The target was an ECF subfamily RNA polymerase sigma-70 factor from Bacillales.

Target sequence: MGKDSFTELFWQFQPPLYLYLYRMCGSKETAEELLQETFYRAMLSLRARDMKYARAWLYKVARHLCIDWLRKRSGEAAMIQAVACQSTGVSSFRTPEEALSIGEERRTISEAMAMMPEHYRSILYLREIEGFSYEELGETLDIPLGRVKVNLHRSREKFRQLLARTEERMNDDE

Starting binder: MREREKEERRRRIREILKKLVRMVADYMSGGSDDPDAYEAFRKEAKKLLKELEALLDELEEDQ

The two are predicted to dock like this:
């Protein structure tokens, strides 16, 4: 890796990787620990690799670490409890009513995402939030390119089903 | 001895990475508008990244 390559990699990917891990694991402390390990492995292992694939490599490592963590802690319950409390930093332009509505939608989306199986959750997040190409998804998730389209379609269907059920629950609990 | 020194360098690298990750996460969550806080954050992060690069160079030379 070039002299300034790690610093550039860190600044470019630390924020989105942190958010990915936080959404997958539901804990600030866990996301920080897994992110630290991800970059440690990058420093030692990411050599003269094409920067074009560095994003896929980083997310692949981060995902594997998250899966290992979830497996050790019976992680399905932890994922369901993962409700992100997000600060946008520019929310001062919003009315109180608008802010409440946005917060409710984010809670509903976060809960539905947390109920998804990990492999659907990762492919959906990486495609919709991070804008990964199909090639990057195949590399990150270790699946053949031909299966990426099918898995993405199935993850979207599952998300829509869970989102609808979550919205019904929120209406009932009010 | 040599193996102990390599282990110590790896431990220091992990410690610095832990600091960096926490600093950036806290800064982003805090939403600071203070220019002095931003400058202090950038200065400390730059210092830590330089330390990381030096430690990485030492590990590669010892391999």
């Amino acid at each position: 890796m070039g002299k300034d390559s790690f610093t550039e990699l860190f600044w470019q990917f630390q924020p989105p990787l942190y958010l990915y891990l936080y959404r997958m694991c539901g804990s600030k402390e866990t996301a920080e620990e897994l992110l630290q390990e991800t970059f440690y492995r990058a420093m030692l292992s990411l050599r003269a690799r094409d920067m074009k694939y560095a994003r896929a490599w980083l997310y692949k490592v981060a995902r594997h670490l998250c899966i290992d963590w979830l497996r050790k802690r019976s992680g399905e319950a932890a994922m369901i409890q993962a409700v992100a409390c997000q600060s946008t930093g520019v929310s001062s332009f919003r009315t109180p009513e608008e802010a409440l509505s946005i917060g409710e939608e984010r809670r509903t989306i976060s809960e539905a995402m947390a109920m998804m199986p990990e492999h659907y959750r990762s492919i959906l997040y990486l495609r919709e939030i991070e804008g990964f190409s199909y090639e990057e998804l195949g590399e990150t998730l270790d699946i053949p390119l031909g299966r990426v389209k099918v898995n993405l379609h199935r993850s979207r269907e599952k998300f829509r089903q869970l989102l609808a059920r979550t919205e019904e629950r929120m209406n009932d609990d009010e | 001895m040599r193996e102990r020194e390599k282990e110590e360098r790896r431990r220091r690298i992990r410690e610095i990475l832990k600091k960096l990750v926490r600093m950036v996460a806290d800064y982003m969550s805090g939403g600071s508008d203070d220019p002095d806080a931003y400058e202090a954050f950038r200065k400390e992060a730059k210092k830590l990244l330089k330390e990381l690069e030096a430690l990485l160079d030492e590990l590669e030379e010892d391999q």

All structures and effects on binding described here were predicted by computer, and none was measured.

The first variant changed binder Arg22 to Asn. The arginine, in the first helix, lay against target Glu32 and formed a salt bridge with it. The mutation weakened predicted affinity relative to the starting design, which remained the running best. The variant could not be placed reliably on the target, but losing a positive charge beside an acidic residue was a plausible cause.

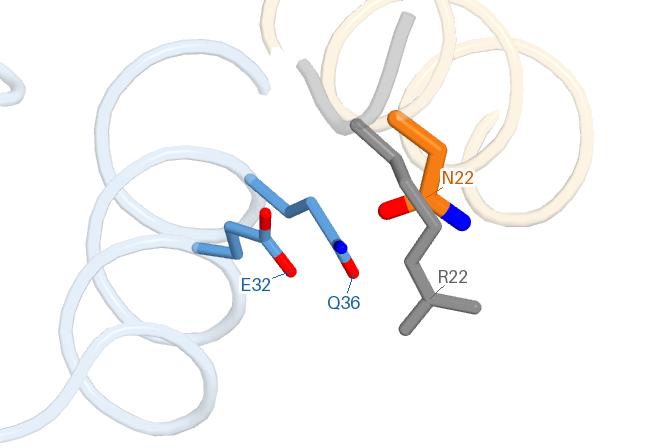
Binder Arg22 to Asn near target Glu32 and Gln36, with the old side chain in gray, the new one in orange and target residues in blue. Here and below, any dashes link polar atoms that lie close in one sampled model; only those that persist from model to model count as bonds in the text.

Binder Leu20 to Phe altered a first-helix residue that rested on target Phe10. The modelled complex was far looser than with the running best. Its geometry was uncertain, though the rigid ring may have been too bulky for the space beside target Phe10.

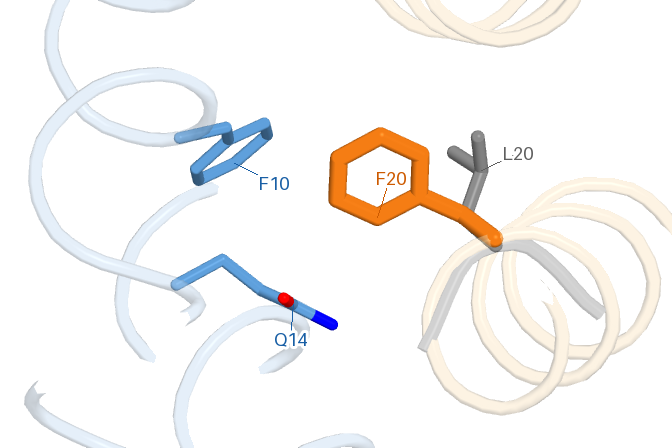
Binder Leu20 to Phe, with target Phe10 and Gln14.

Next came Leu17 to Ala, also in the binder's first helix, where the leucine nestled among target Phe6, Phe39, Tyr40 and Met43. In this variant, predicted binding was weaker than in the running best. No dependable arrangement emerged, but a methyl group probably left much of that hydrophobic pocket empty.

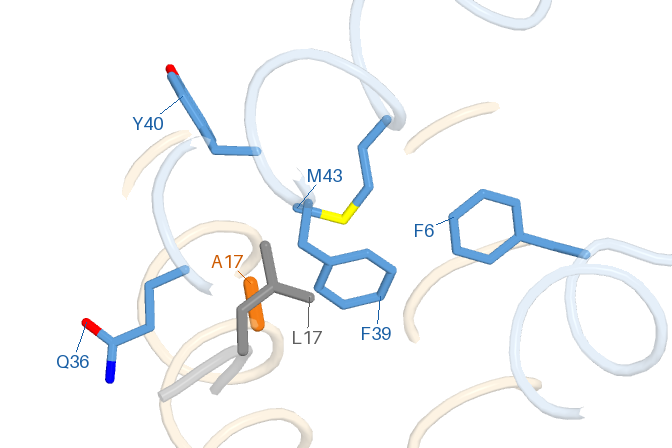
Binder Leu17 to Ala among target Phe6, Gln36, Phe39, Tyr40 and Met43.

A helical turn earlier, binder Ile13 to Val shortened a side chain that touched target Tyr40 and Met43. There was reason to expect weaker binding from this mutation. The new contacts were unclear, although valine, one carbon smaller, may have covered those residues less well.

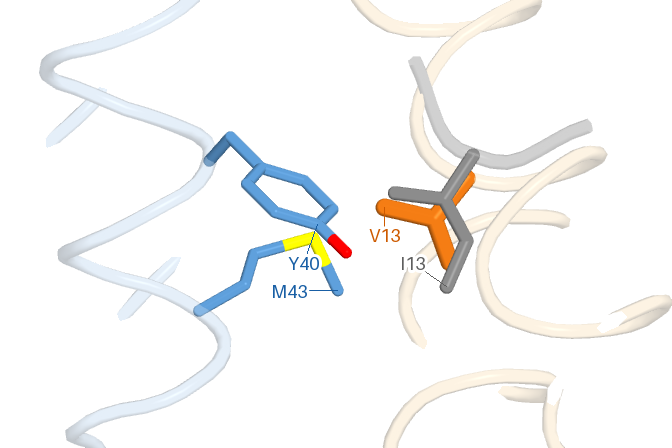
Binder Ile13 to Val beside target Tyr40 and Met43.

In the binder's second helix, Glu53 to Asn replaced a residue that only grazed target Lys3 and Thr7. With this mutation included, the binder was predicted to track the running best closely, and it was not kept. The asparagine leaned on target Lys3 and hydrogen-bonded to its backbone and to target Thr7, while binder Glu60 gained a hydrogen bond to the backbone of target Met1. Such bonds compete with water, which may explain why they brought no clear benefit.

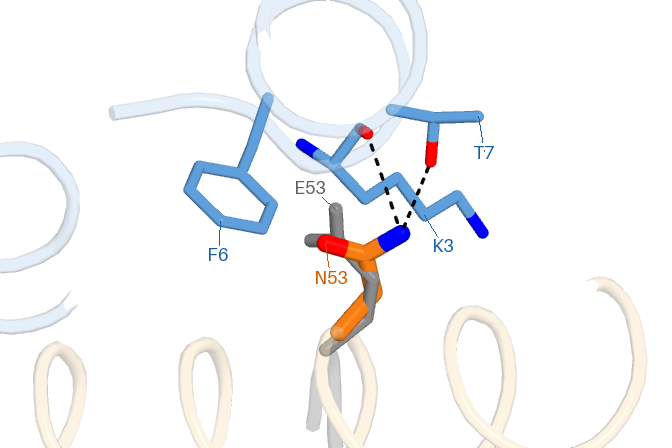
Binder Glu53 to Asn, with target Lys3, Phe6 and Thr7.

Binder Leu17 to Ile revisited the leucine held by target Phe6, Phe39, Tyr40 and Met43. This mutation greatly weakened predicted affinity, and the variant had no trustworthy placement. Isoleucine matches leucine in size but branches closer to the backbone, so the pocket seemed sensitive to shape as well as volume.

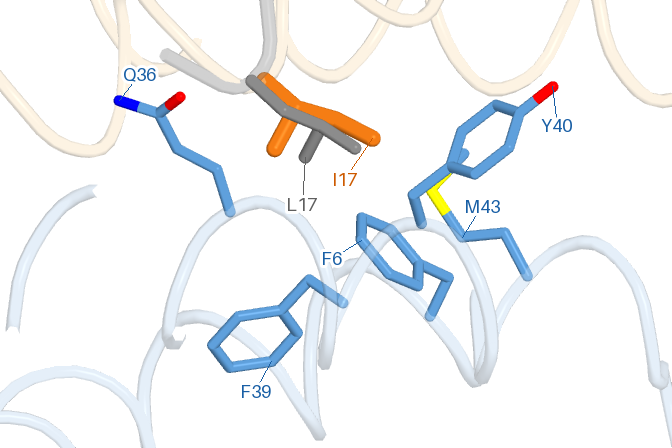
Binder Leu17 to Ile among target Phe6, Phe39, Tyr40 and Met43.

Binder Ala25 to Pro fell late in the first helix, where the alanine met target Tyr18. The resulting complex was likely looser than with the running best. Proline lost that contact and merely brushed target Gln14. The backbone of binder Val21 gained a hydrogen bond to that glutamine, and binder Asp26 no longer sat near the like charge of target Glu32. Those apparent gains may have been outweighed by strain, since proline lacks the backbone hydrogen that helps hold a helix together.

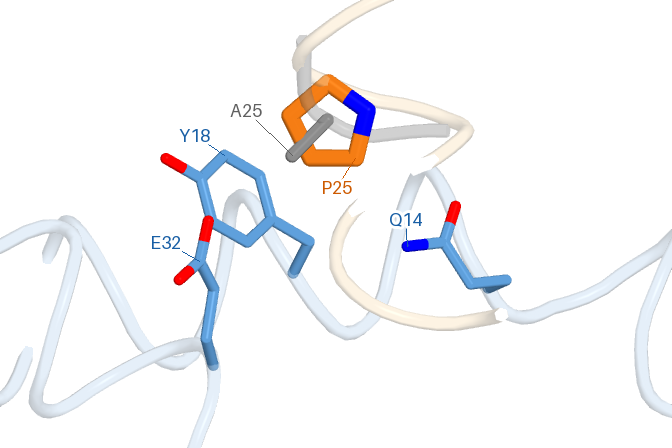
Binder Ala25 to Pro, with target Gln14, Tyr18 and Glu32.

Binder Glu53 to Asp shortened the acidic side chain that skimmed target Lys3 and Thr7. In this variant, computed binding was weaker than in the running best, and the contacts could not be assigned with confidence. Because the similarly sized asparagine had been tolerated, the trouble may have been a negative charge held close to the backbone, perhaps near target Asp4.

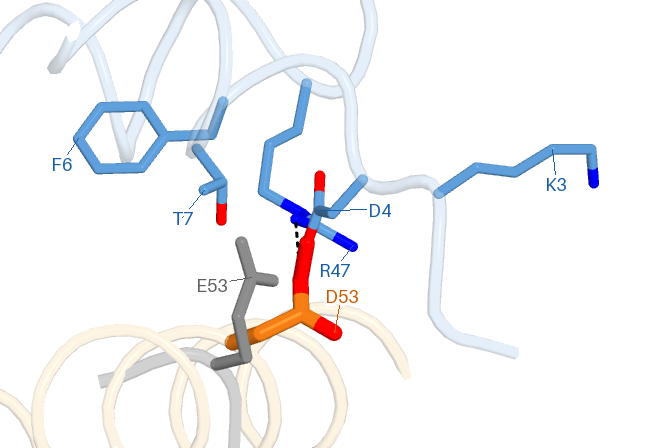
Binder Glu53 to Asp, with target Lys3, Asp4, Phe6, Thr7 and Arg47.

Binder Ala25 to Val enlarged the small residue facing target Tyr18. There was reason to expect stronger binding, and this variant became the running best. Valine kept the tyrosine contact and also reached target Lys28 and Glu32. Elsewhere, binder Lys18 settled against target Gln36, while binder Leu17 lost touch with target Met43. The added methyl groups probably filled spare room between the ring and the hydrocarbon stems of the charged side chains.

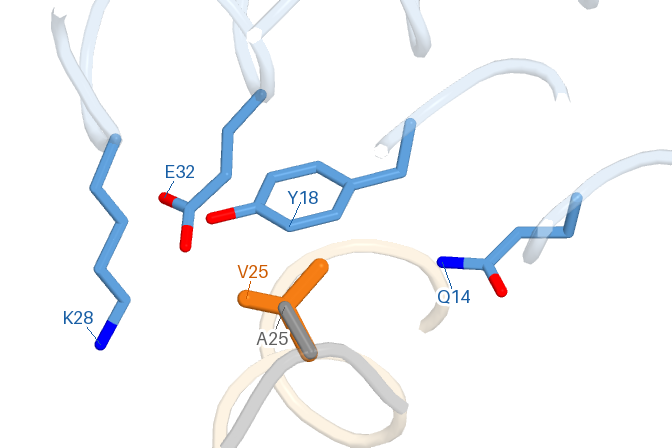
Binder Ala25 to Val, with target Gln14, Tyr18, Lys28 and Glu32.

With Val25 now in the binder, Phe41 to Tyr added a hydroxyl to a second-helix ring that lay against target Trp11. Carrying this mutation, the binder was predicted to underperform the running best by a wide margin. The tyrosine still met the tryptophan, and binder Met28 gained contact with target Leu19, so the contacts did not explain the drop. Partial burial of the hydroxyl was one possibility.

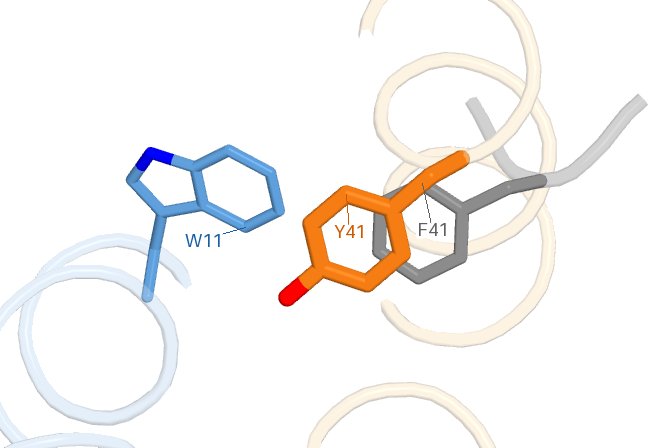
Binder Phe41 to Tyr beside target Trp11.

Binder Ile13 to Ala cut back the side chain spanning target Tyr40 and Met43. The mutation lowered predicted affinity. Alanine retained only the methionine contact, while target Arg47 gained packing with binder Leu56 and salt bridges with binder Asp57 and Glu60. As with valine at this position, poorer coverage of the tyrosine was a likely cost, and the new contacts apparently did not repay it.

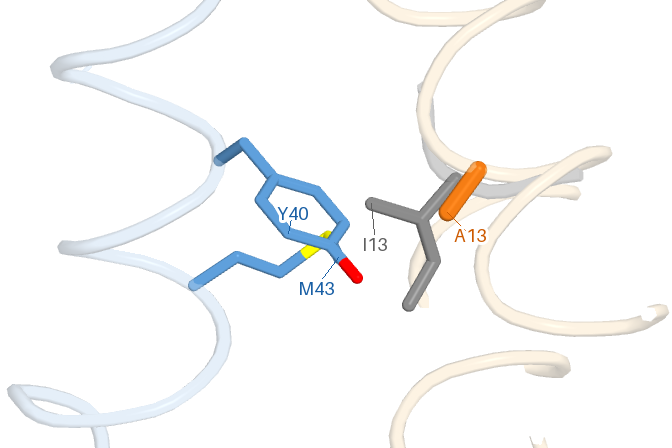
Binder Ile13 to Ala beside target Tyr40 and Met43.

Binder Leu17 to Asn put an amide where the leucine now touched target Phe6, Phe39 and Tyr40. The modelled complex was looser than with the running best. Asparagine hydrogen-bonded to the backbone of target Gln36 and touched target Met43, but gave up the aromatic contacts. Binder Arg22, Val24 and Met28 picked up target Glu32, Pro15 and Leu19, respectively, while binder Arg10 lost target Tyr40 and binder Ile13 lost target Met43. A hydrogen bond was probably a poor trade for hydrophobic packing among those rings.

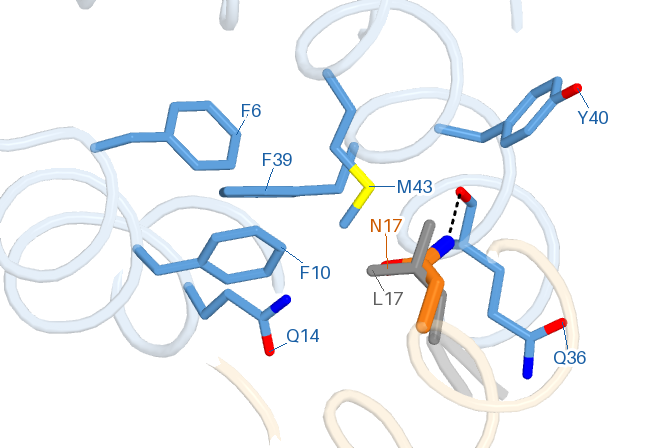
Binder Leu17 to Asn, with target Phe6, Gln36, Phe39, Tyr40 and Met43.

Binder Lys18 to Ile replaced the first-helix lysine lying along target Gln36. In this variant, predicted binding was far weaker than in the running best. Isoleucine kept the glutamine contact, but binder Val25 lost its contact with target Lys28. That hardly accounted for so large a drop, and lysine's charge or flexibility may also have mattered.

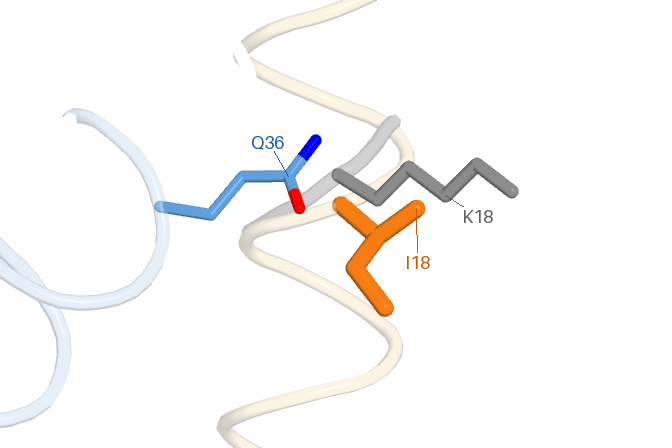
Binder Lys18 to Ile beside target Gln36.

In the second helix, binder Leu52 to Asn swapped out a leucine that pressed against target Met43. There was reason to expect much weaker binding. The bound arrangement was unresolved, but a short polar amide would likely suit the greasy methionine poorly and could also destabilize the helix.

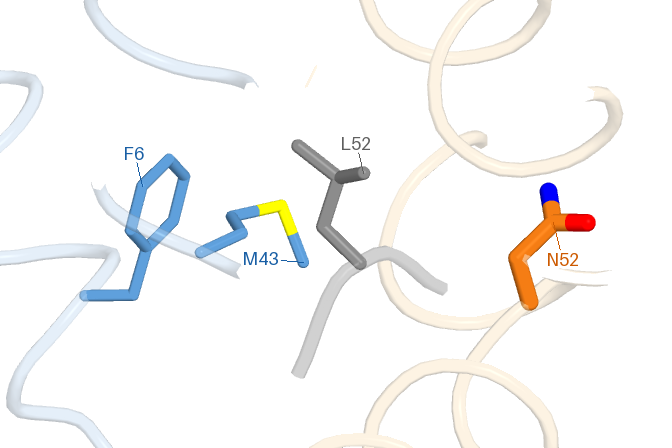
Binder Leu52 to Asn, overlaid on the running best's bound position, with target Phe6 and Met43.

Binder Arg22 to Lys kept the positive charge on a residue that by now made only glancing contact with target Glu32. With this mutation included, the binder was predicted to outbind the running best by a large margin, and it became the new running best. Lysine also just grazed the glutamate, while binder Leu49, on the other helix, gained contact with target Phe6. The local contacts did not explain the gain. Lysine may have let the binder seat better while preserving the charge that asparagine had removed.

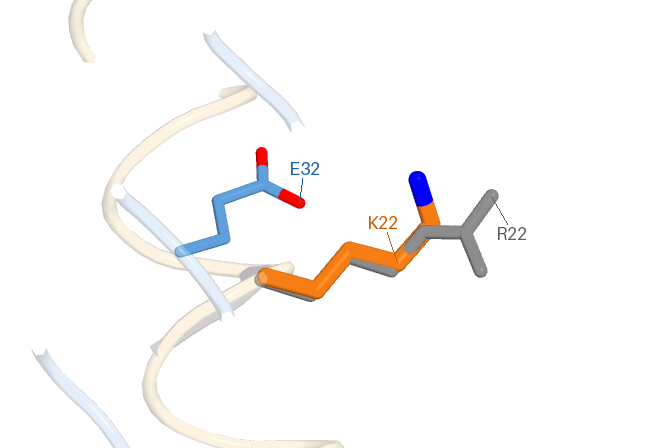
Binder Arg22 to Lys near target Glu32.

In the binder carrying Lys22 and Val25, Leu49 to Ile reshaped a second-helix residue that contacted target Phe6, Thr7, Phe10 and Trp11. The mutation sharply reduced predicted affinity. Isoleucine held on to target Thr7 and Trp11 but lost the phenylalanines. Binder Leu17 regained target Met43, yet binder Lys18 lost target Gln36, and binder Glu53 lost its contact with target Asp4 and its hydrogen bond to the backbone of target Phe6. Branching nearer the backbone probably kept the side chain from fitting into the aromatic cluster.

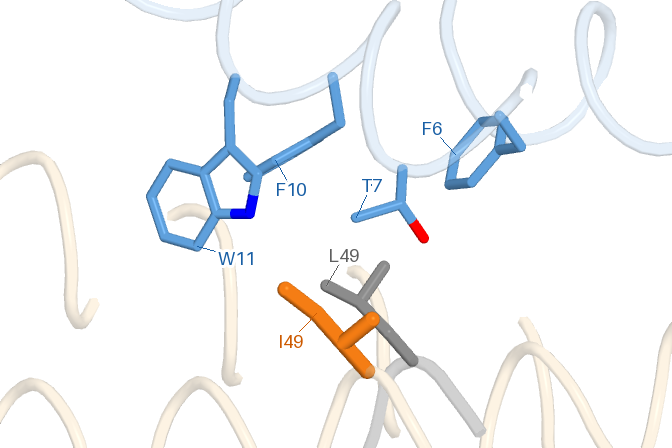
Binder Leu49 to Ile, with target Phe6, Thr7, Phe10 and Trp11.

Binder Val24 to Gly removed a first-helix side chain that sat against target Phe10, Trp11 and Gln14. The complex was likely looser than with the running best. Glycine made only faint contact with the glutamine. Binder Met28 gained target Pro15, Tyr18 and Leu19, but binder Glu53 again lost its hold on target Asp4 and Phe6, and binder Leu59 parted from target Leu44. Uncovered rings and a floppier helix were both plausible costs.

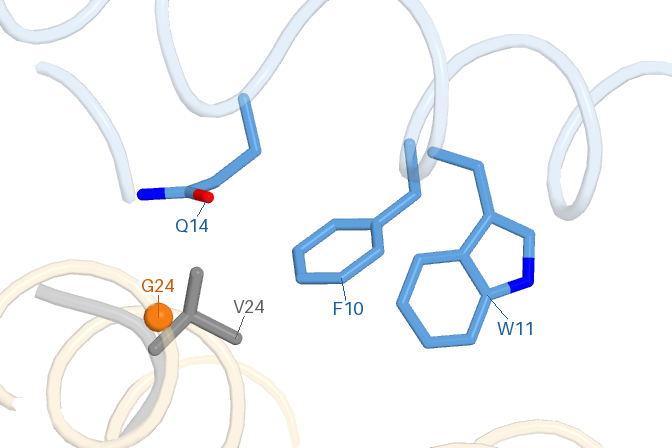
Binder Val24 to Gly, with target Phe10, Trp11 and Gln14.

Binder Leu17 to Phe introduced a ring where the leucine met target Phe6, Phe39 and Tyr40. In this variant, computed binding was far weaker than in the running best. No reliable structure of the complex resulted, but phenylalanine probably crowded a pocket that fitted leucine closely.

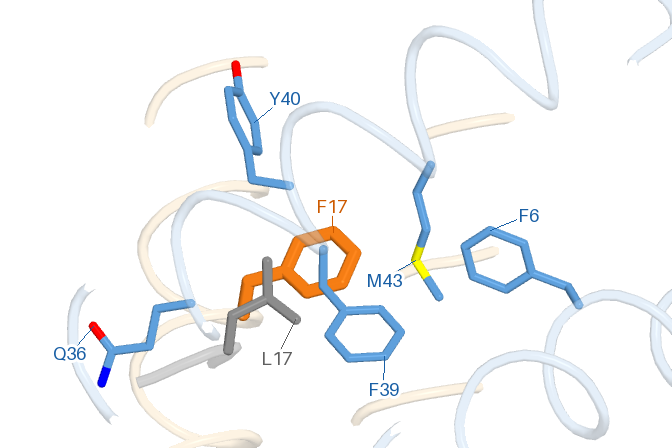
Binder Leu17 to Phe among target Phe6, Phe39, Tyr40 and Met43.

The best design overall combined Ala25 to Val with Arg22 to Lys. It had a confidently modelled interface and was predicted to bind far better than the starting design.

Final binder: MREREKEERRRRIREILKKLVKMVVDYMSGGSDDPDAYEAFRKEAKKLLKELEALLDELEEDQ

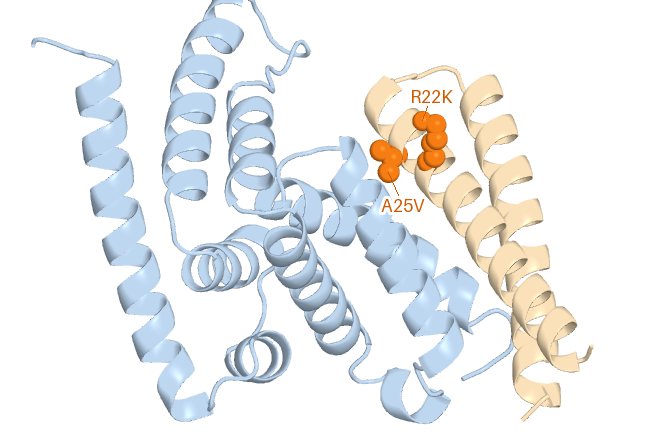
The final complex, with the target in pale blue, the binder in pale orange and the changed binder side chains, Lys22 and Val25, as orange spheres.

Against this target, the predictions favored a closely fitted hydrophobic face. In the binder's first helix, that meant Ile13 on target Tyr40 and Met43, Leu17 among target Phe6, Phe39 and Tyr40, and Leu20 and Val24 around target Phe10. In the second, it meant Phe41 on target Trp11, Leu49 across target Phe6, Phe10 and Trp11, and Leu52 on target Phe6 and Met43. Binder Val21, Ala45, Leu56 and Leu59 extended this face, and binder Arg14 and Asp26 formed salt bridges with target Glu37 and Lys28, respectively, though none of these was varied. Around the edge, the predictions preferred valine at binder position 25, against target Tyr18, and lysine at binder positions 18 and 22, near target Gln36 and Glu32. Binder position 53 accepted glutamate or asparagine, with aspartate faring worse.

The predictions argued against shrinking binder residues 13, 17 or 24, putting an amide at 17, 22 or 52, and placing proline at 25. They also strongly disfavored several hydrophobic or aromatic substitutions: isoleucine at 17, 18 or 49, phenylalanine at 17 or 20, and tyrosine at 41. On this aromatic surface, the exact shape of a side chain appeared to matter at least as much as its hydrophobicity.